The target was an ApaG domain-containing protein from a flowering plant, possibly a single domain of the full protein.

Target sequence: MRSQKYAMLKQQLAVAAQFEDYKEAAKLRDSLRFEDAAKYRDELKILAPHSLLKCSSDATTLGIRVQVRSVYIESRSQPLKGQFFFAYRIRITNSSQRPVQLLKRHWIVTDGNGRTENIWGVGVVGEQPVIFPKTGFEYSSACPLSTPNGRMEGDFEMKHIDKAGSSTFNVAFAPFSLSILGDDNDVLL

The binder was a 65-residue minibinder that began as: MERPMIIVEAPLRAEDGTYIIPVSVTKGGKERYYRLRIPADEDDEDNRDEILLDVLALFIDLEQQ

Modelled complex:
């Protein structure tokens, strides 16, 4: 097995052992003896299918752009206790010609074991902001996980306010990873 | 037990020179709102991300107790 692939397998074994997944740790240990890093990497895809997503996303719906970046914060994490601290920043930009009001938010969090949680909220920090054309709104949040990898996806429910009786619409953010491995863009927005 | 969601907005500079940091915590379908007021130093503009991370970590710790 090439040394680069071996080092990657050793790192993954150390992470698996840290959160007391002894069955997974034993499996990774055996992989280090008999398999190269490419096989180990394919096995990780099966166990955490979204681990290859970027730690960022950028999607636009009806002229409303939602950018997200996540980062692993090692200094706030305790991997030996299964505590992995991820922070993310969301930036919403109204590139349309109509003011919109953010009404509700919905997040879907999936951890490295495939366990999913839905989180609903009204507005942002007790307000339902109006986002005028050519302006934006941003905030930061955290997502603690008990696994070294996970993902998030979700949407905002919004409405146009320039016309009475406007129906609501959803503005999604594209799925993105939460990962201790990061990606090429490790900086909050 | 449901996962808490903590949201922190960009700090607002108050007229008295303090920062006001709006925070919400959503857990178990309930939302709670906070407006933290902290002193500001001249160098705090360069440390805004660290301040936000400290606030996020504080609320995560509180919700896990």

The site centred on a target strand running from E138 to P144. On one side lay R105, W107, I119 and a loop carrying V125 and E127; on the other lay I73, R76, F85 and R89. The binder set its first strand alongside the central strand and its helix against the second group. Every structure and binding effect described here was a computational prediction, not a measurement.

The first design combined I6L and E9D, both in the binder's first strand. I6 had made a backbone hydrogen bond to target S141, and E9 had rested against target V125 and F137. Predicted binding was reduced, and the starting sequence remained the working design. No reliable pose emerged, and the effects of the two edits could not be separated.

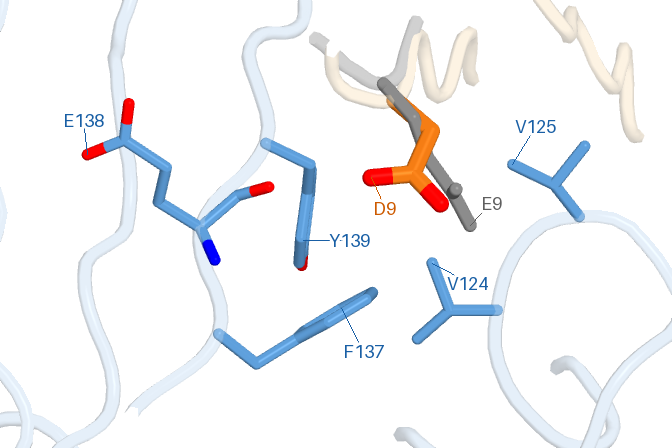
E9D overlaid on the earlier pose near target V125 and F137, with the old side chain gray, the new one orange and target residues blue. Only one of the repeated predictions is pictured each time, with dashes for its possible hydrogen bonds; some don't hold up in repeat predictions, and the text doesn't count them.

T26V, in the binder's third strand, replaced a threonine that had hydrogen-bonded to target R105. The predicted effect was positive, and this became the working design. In a shifted pose, V26 packed against target I119, and binder I6 gained a backbone hydrogen bond with target A142. Valine resembles threonine in shape but has a methyl in place of the hydroxyl, which probably suited the nonpolar I119.

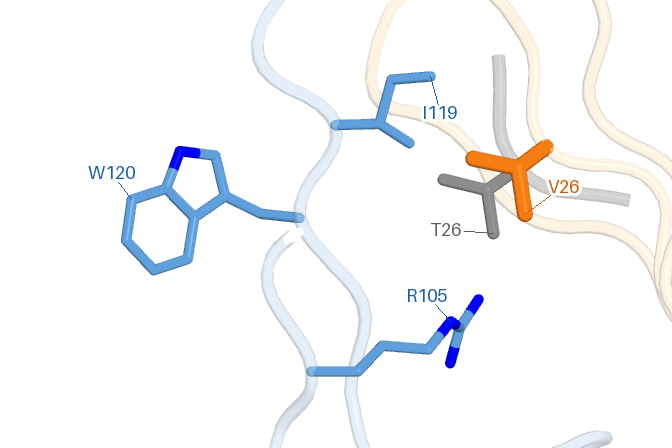
T26V with target R105, I119 and W120.

On the binder's helix, D54Y replaced an aspartate that had formed a salt bridge with target R76. It was predicted to impair binding and was dropped. The tyrosine reached target Y6, L9 and L32 as the pose moved, and binder D61 took over the pairing with R76, but binder M5 lost target W107. The new packing apparently did not repay the disturbance to the original interface.

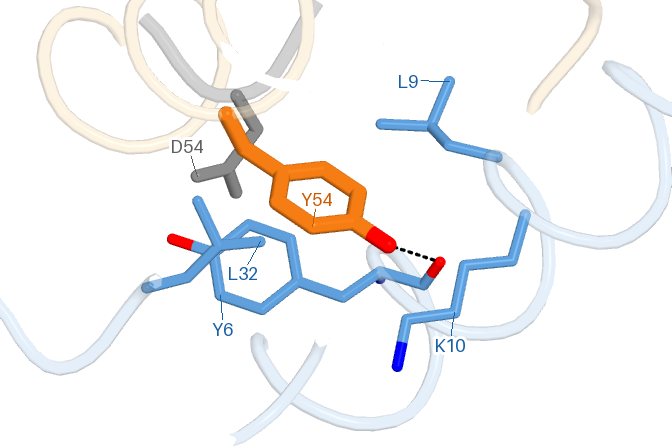
D54Y with target Y6, L9 and L32.

L53K changed the preceding helix residue, a leucine that had leaned on target I73. Predicted binding was greatly reduced, so the leucine stayed. The model found no dependable pose. A likely reason was the cost of placing a charge against a hydrophobic surface, close to the positive target R76.

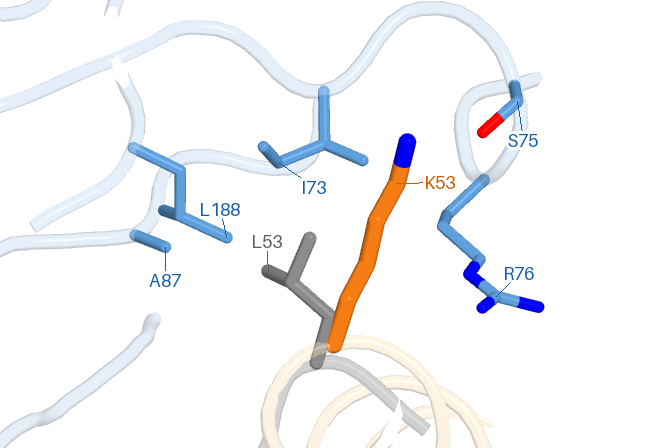
L53K overlaid on the earlier pose near target I73 and R76.

The next design paired L53R with L56K. Besides L53's contact with target I73, this involved L56, which had covered target S141 and A142 one helical turn along. The predicted effect was strongly negative, and neither edit was kept. Again the binder could not be placed with confidence. The result fitted a dislike of positive charge at position 53, though it did not isolate the effect of L56K.

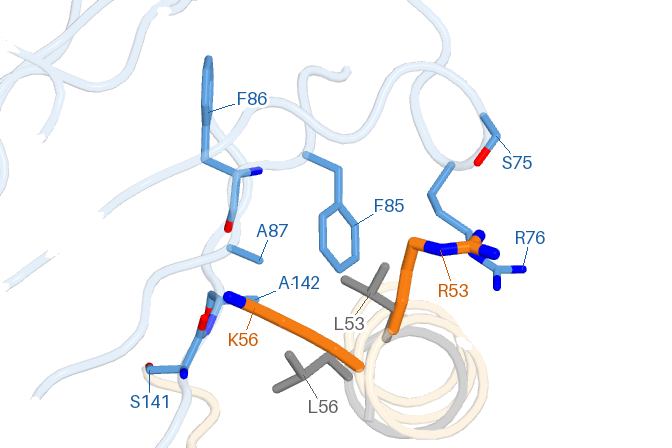
L53R and L56K overlaid on the earlier pose near target R76, F85 and A142.

Back in the first strand, I7M altered a residue that had touched target R105, V125 and Y139. Predicted binding was essentially unchanged, and the working design retained I7. Methionine kept R105 and Y139 but let go of V125, while binder M5 and V26 each lost a contact in the shifted pose. The position seemed not to require isoleucine's particular shape.

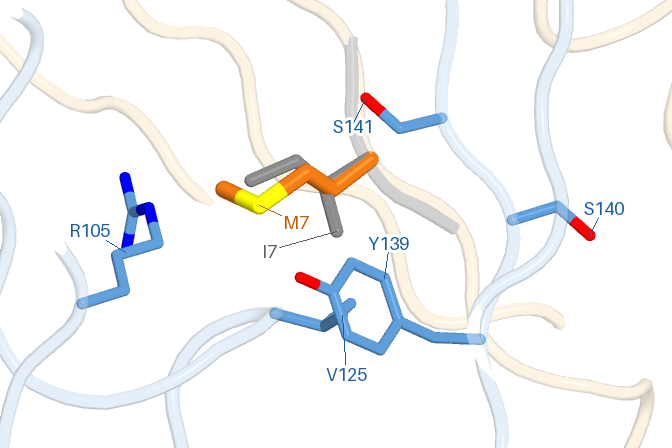
I7M with target R105, V125 and Y139.

I6V shortened the strand residue whose backbone had been hydrogen-bonded to target S141 and A142. This edit was predicted to improve binding and joined the working design. The pose moved, but valine made the same bonds, so the contacts did not explain the gain. Both residues are beta-branched and favor strands; the smaller one may simply have fitted better.

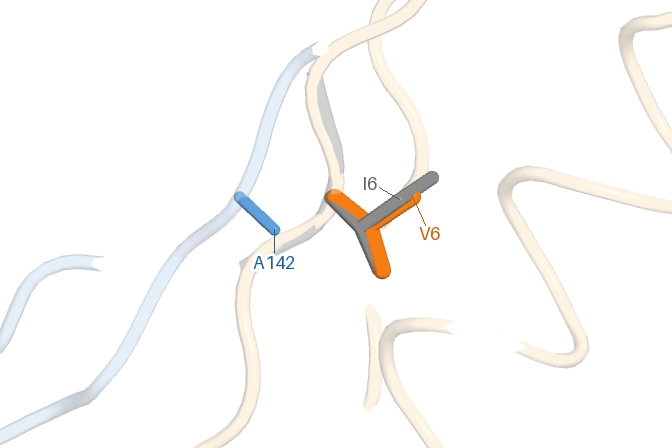
I6V beside target A142.

Two helix edits followed, R48Q and I60Y. R48 had only grazed target E138, whereas I60 had nestled against target F85, A142, C143 and P144. Together they reduced predicted binding and were set aside. Q48 made no lasting contact. Y60 hydrogen-bonded to the backbone of A142 but lost C143, and binder R3 moved from target C143, P144 and L145 toward E117 and I119. The bulkier ring was a plausible cause, but this design alone could not establish that.

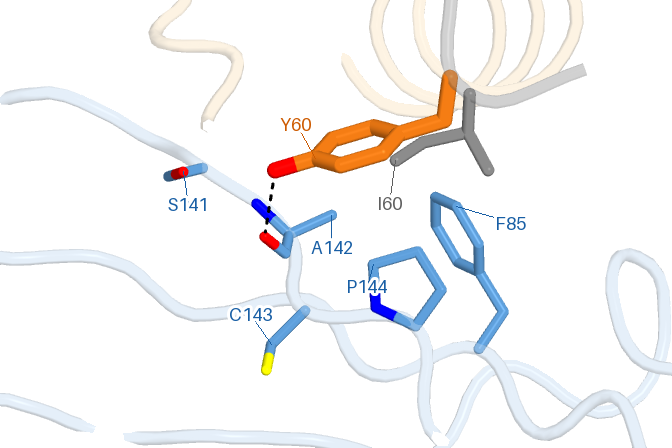
I60Y with target F85, A142, C143 and P144.

M5Q in the first strand was then combined with L56V in the helix. M5 had lain against target W107 and I119, and L56 against target S140, S141 and A142. Predicted binding was sharply reduced, leaving the working design as it was. No convincing pose was obtained. Glutamine is more polar than methionine, and valine is shorter than leucine and less suited to a helix, so either edit could have contributed.

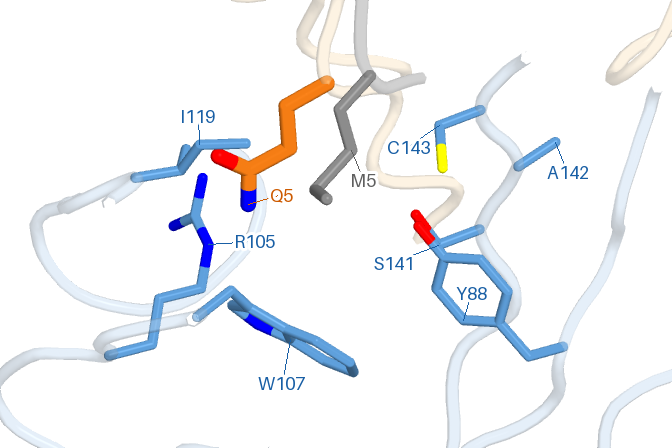
M5Q overlaid on the earlier pose near target R105, W107 and I119.

R48Q was next made alone, again replacing the arginine that had brushed target E138. Predicted binding stayed about the same, and the edit was not adopted. Glutamine had no steady partner on the target, suggesting that position 48 mattered little and pointing to I60Y as the source of the earlier pair's decline.

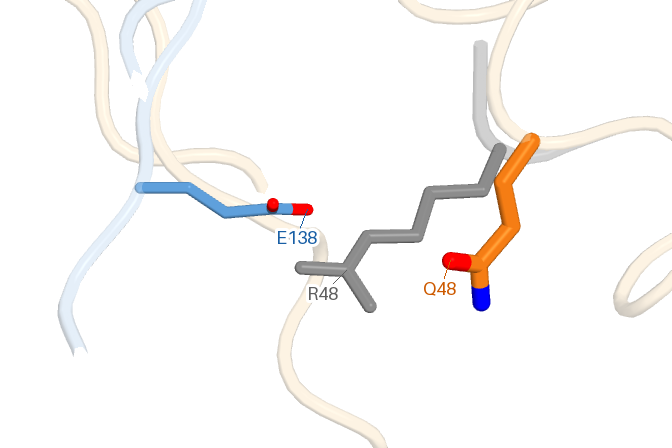
R48Q near target E138.

I7A and E9S shrank two side chains in the first strand. I7 had contacted target R105, V125 and Y139; E9 had contacted target V125 and F137 while sitting near the similarly charged target E127. Predicted binding was improved, and both edits were carried forward. In the adjusted pose, A7 packed on Y139 and S141, and S9 on V125. Relief of charge repulsion or a closer fit between the strands could have helped, but neither edit was tested alone.

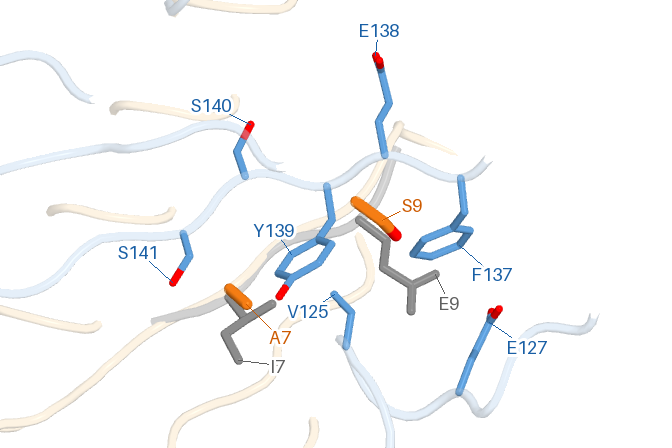
I7A and E9S with target V125, E127, Y139 and S141.

I60Y was then made by itself, at the isoleucine that had packed on target F85 and the A142 to P144 stretch. It was predicted to impair binding severely, and I60 was retained. Tyrosine again gained a hydrogen bond to A142 and lost C143, while binder R3 and P4 both lost their packing on P144. The ring was probably too large for this spot, displacing the neighboring start of the binder's chain.

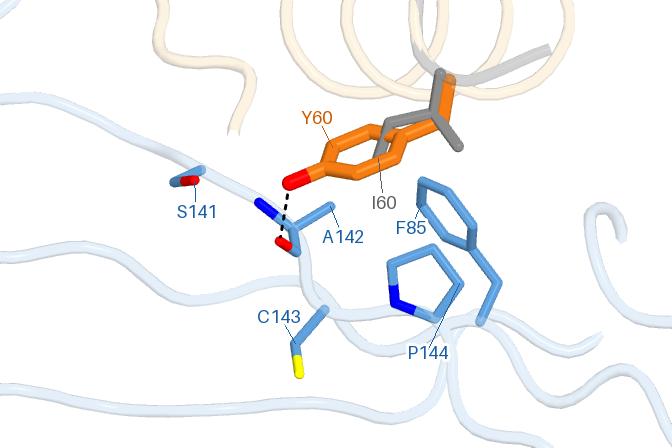
I60Y with target F85, A142, C143 and P144.

P4L and P22N replaced two strand prolines in the binder. P4 had sat against target P144, and P22 had scarcely reached target V125. The predicted effect was positive, and the pair entered the working design. L4 kept the contact with P144, N22 hydrogen-bonded to target E127, and binder R3 settled against target E117 and I119. The new bond may have helped, as may the removal of prolines, which lack the backbone NH used in strand pairing. The edits' separate shares remained unknown.

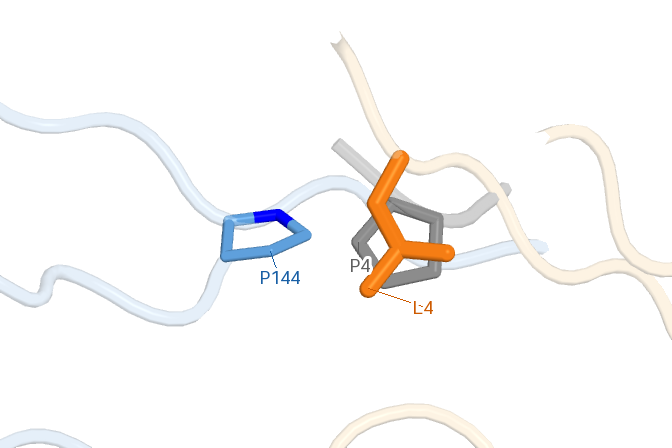
P4L beside target P144.

S9I enlarged the first-strand serine that had touched target V125. Predicted binding was reduced, so serine stayed. Isoleucine added target E127 and F137 to its contacts, but the pose shifted and binder N22 lost its hydrogen bond to E127. A nonpolar side chain crowding that glutamate probably cost more than the extra packing returned.

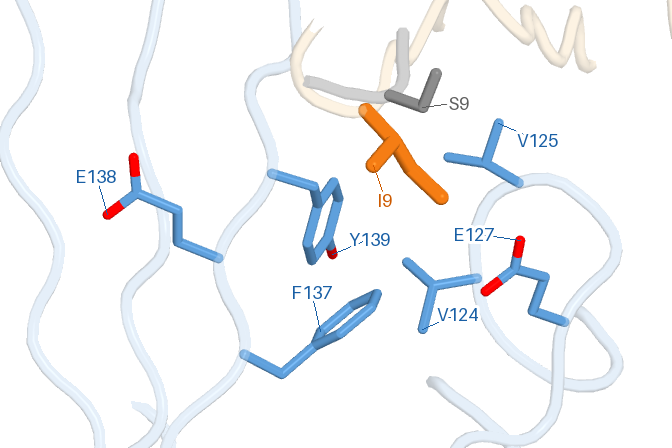
S9I with target V125, E127 and F137.

Another design joined M5Q with I60Y. M5 had packed against target W107 and I119, and I60 against target F85, A142 and P144. The predicted effect was negative, and both edits were discarded. Q5 hydrogen-bonded to target R105 but left W107, and Y60 again bonded to A142. As the pose shifted, binder V6 lost its backbone pairing with A142 and binder L4 lost P144. Since I60Y had already impaired predicted binding alone, the effect of M5Q stayed uncertain.

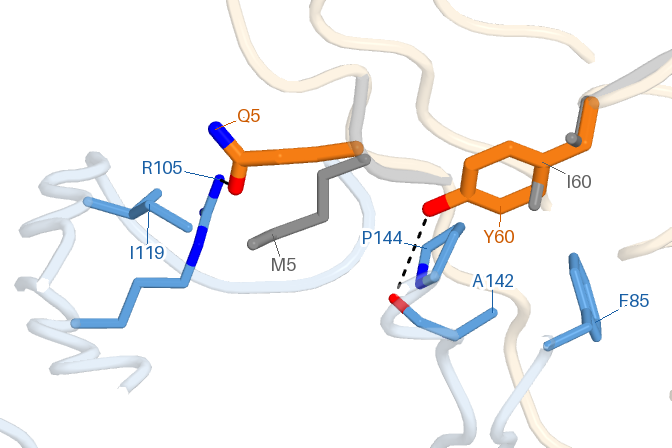
M5Q and I60Y with target F85, R105, I119, A142 and P144.

The best design overall carried P4L, I6V, I7A, E9S, P22N and T26V. Its predicted binding was greatly improved over the start, and its interface was modelled with confidence.

Final sequence: MERLMVAVSAPLRAEDGTYIINVSVVKGGKERYYRLRIPADEDDEDNRDEILLDVLALFIDLEQQ

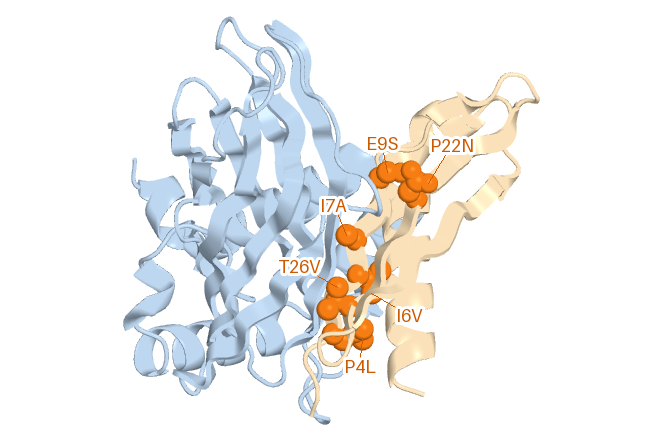
The final complex, with the target pale blue, the binder pale orange and the changed side chains as orange spheres.

The predictions favored a binder whose V6 and V8 paired through the backbone with target S140 to A142, with small side chains at binder positions 7 and 9. Nonpolar binder residues covered the surfaces on either side: M5 and V26 at target W107 and I119, and L53, L56, A57 and I60 across target I73, F85, A142 and P144. Around these, binder R3, E31, D49 and D54 formed salt bridges with target E117, R105, R89 and R76 respectively, and binder N22 hydrogen-bonded to target E127, although most of these pairings were never tested individually. The predictions disfavored positive charge at binder position 53, tyrosine at 54 or 60, and isoleucine at 9. Side chains that fitted while preserving the strand pairing generally fared better than larger ones that added contacts.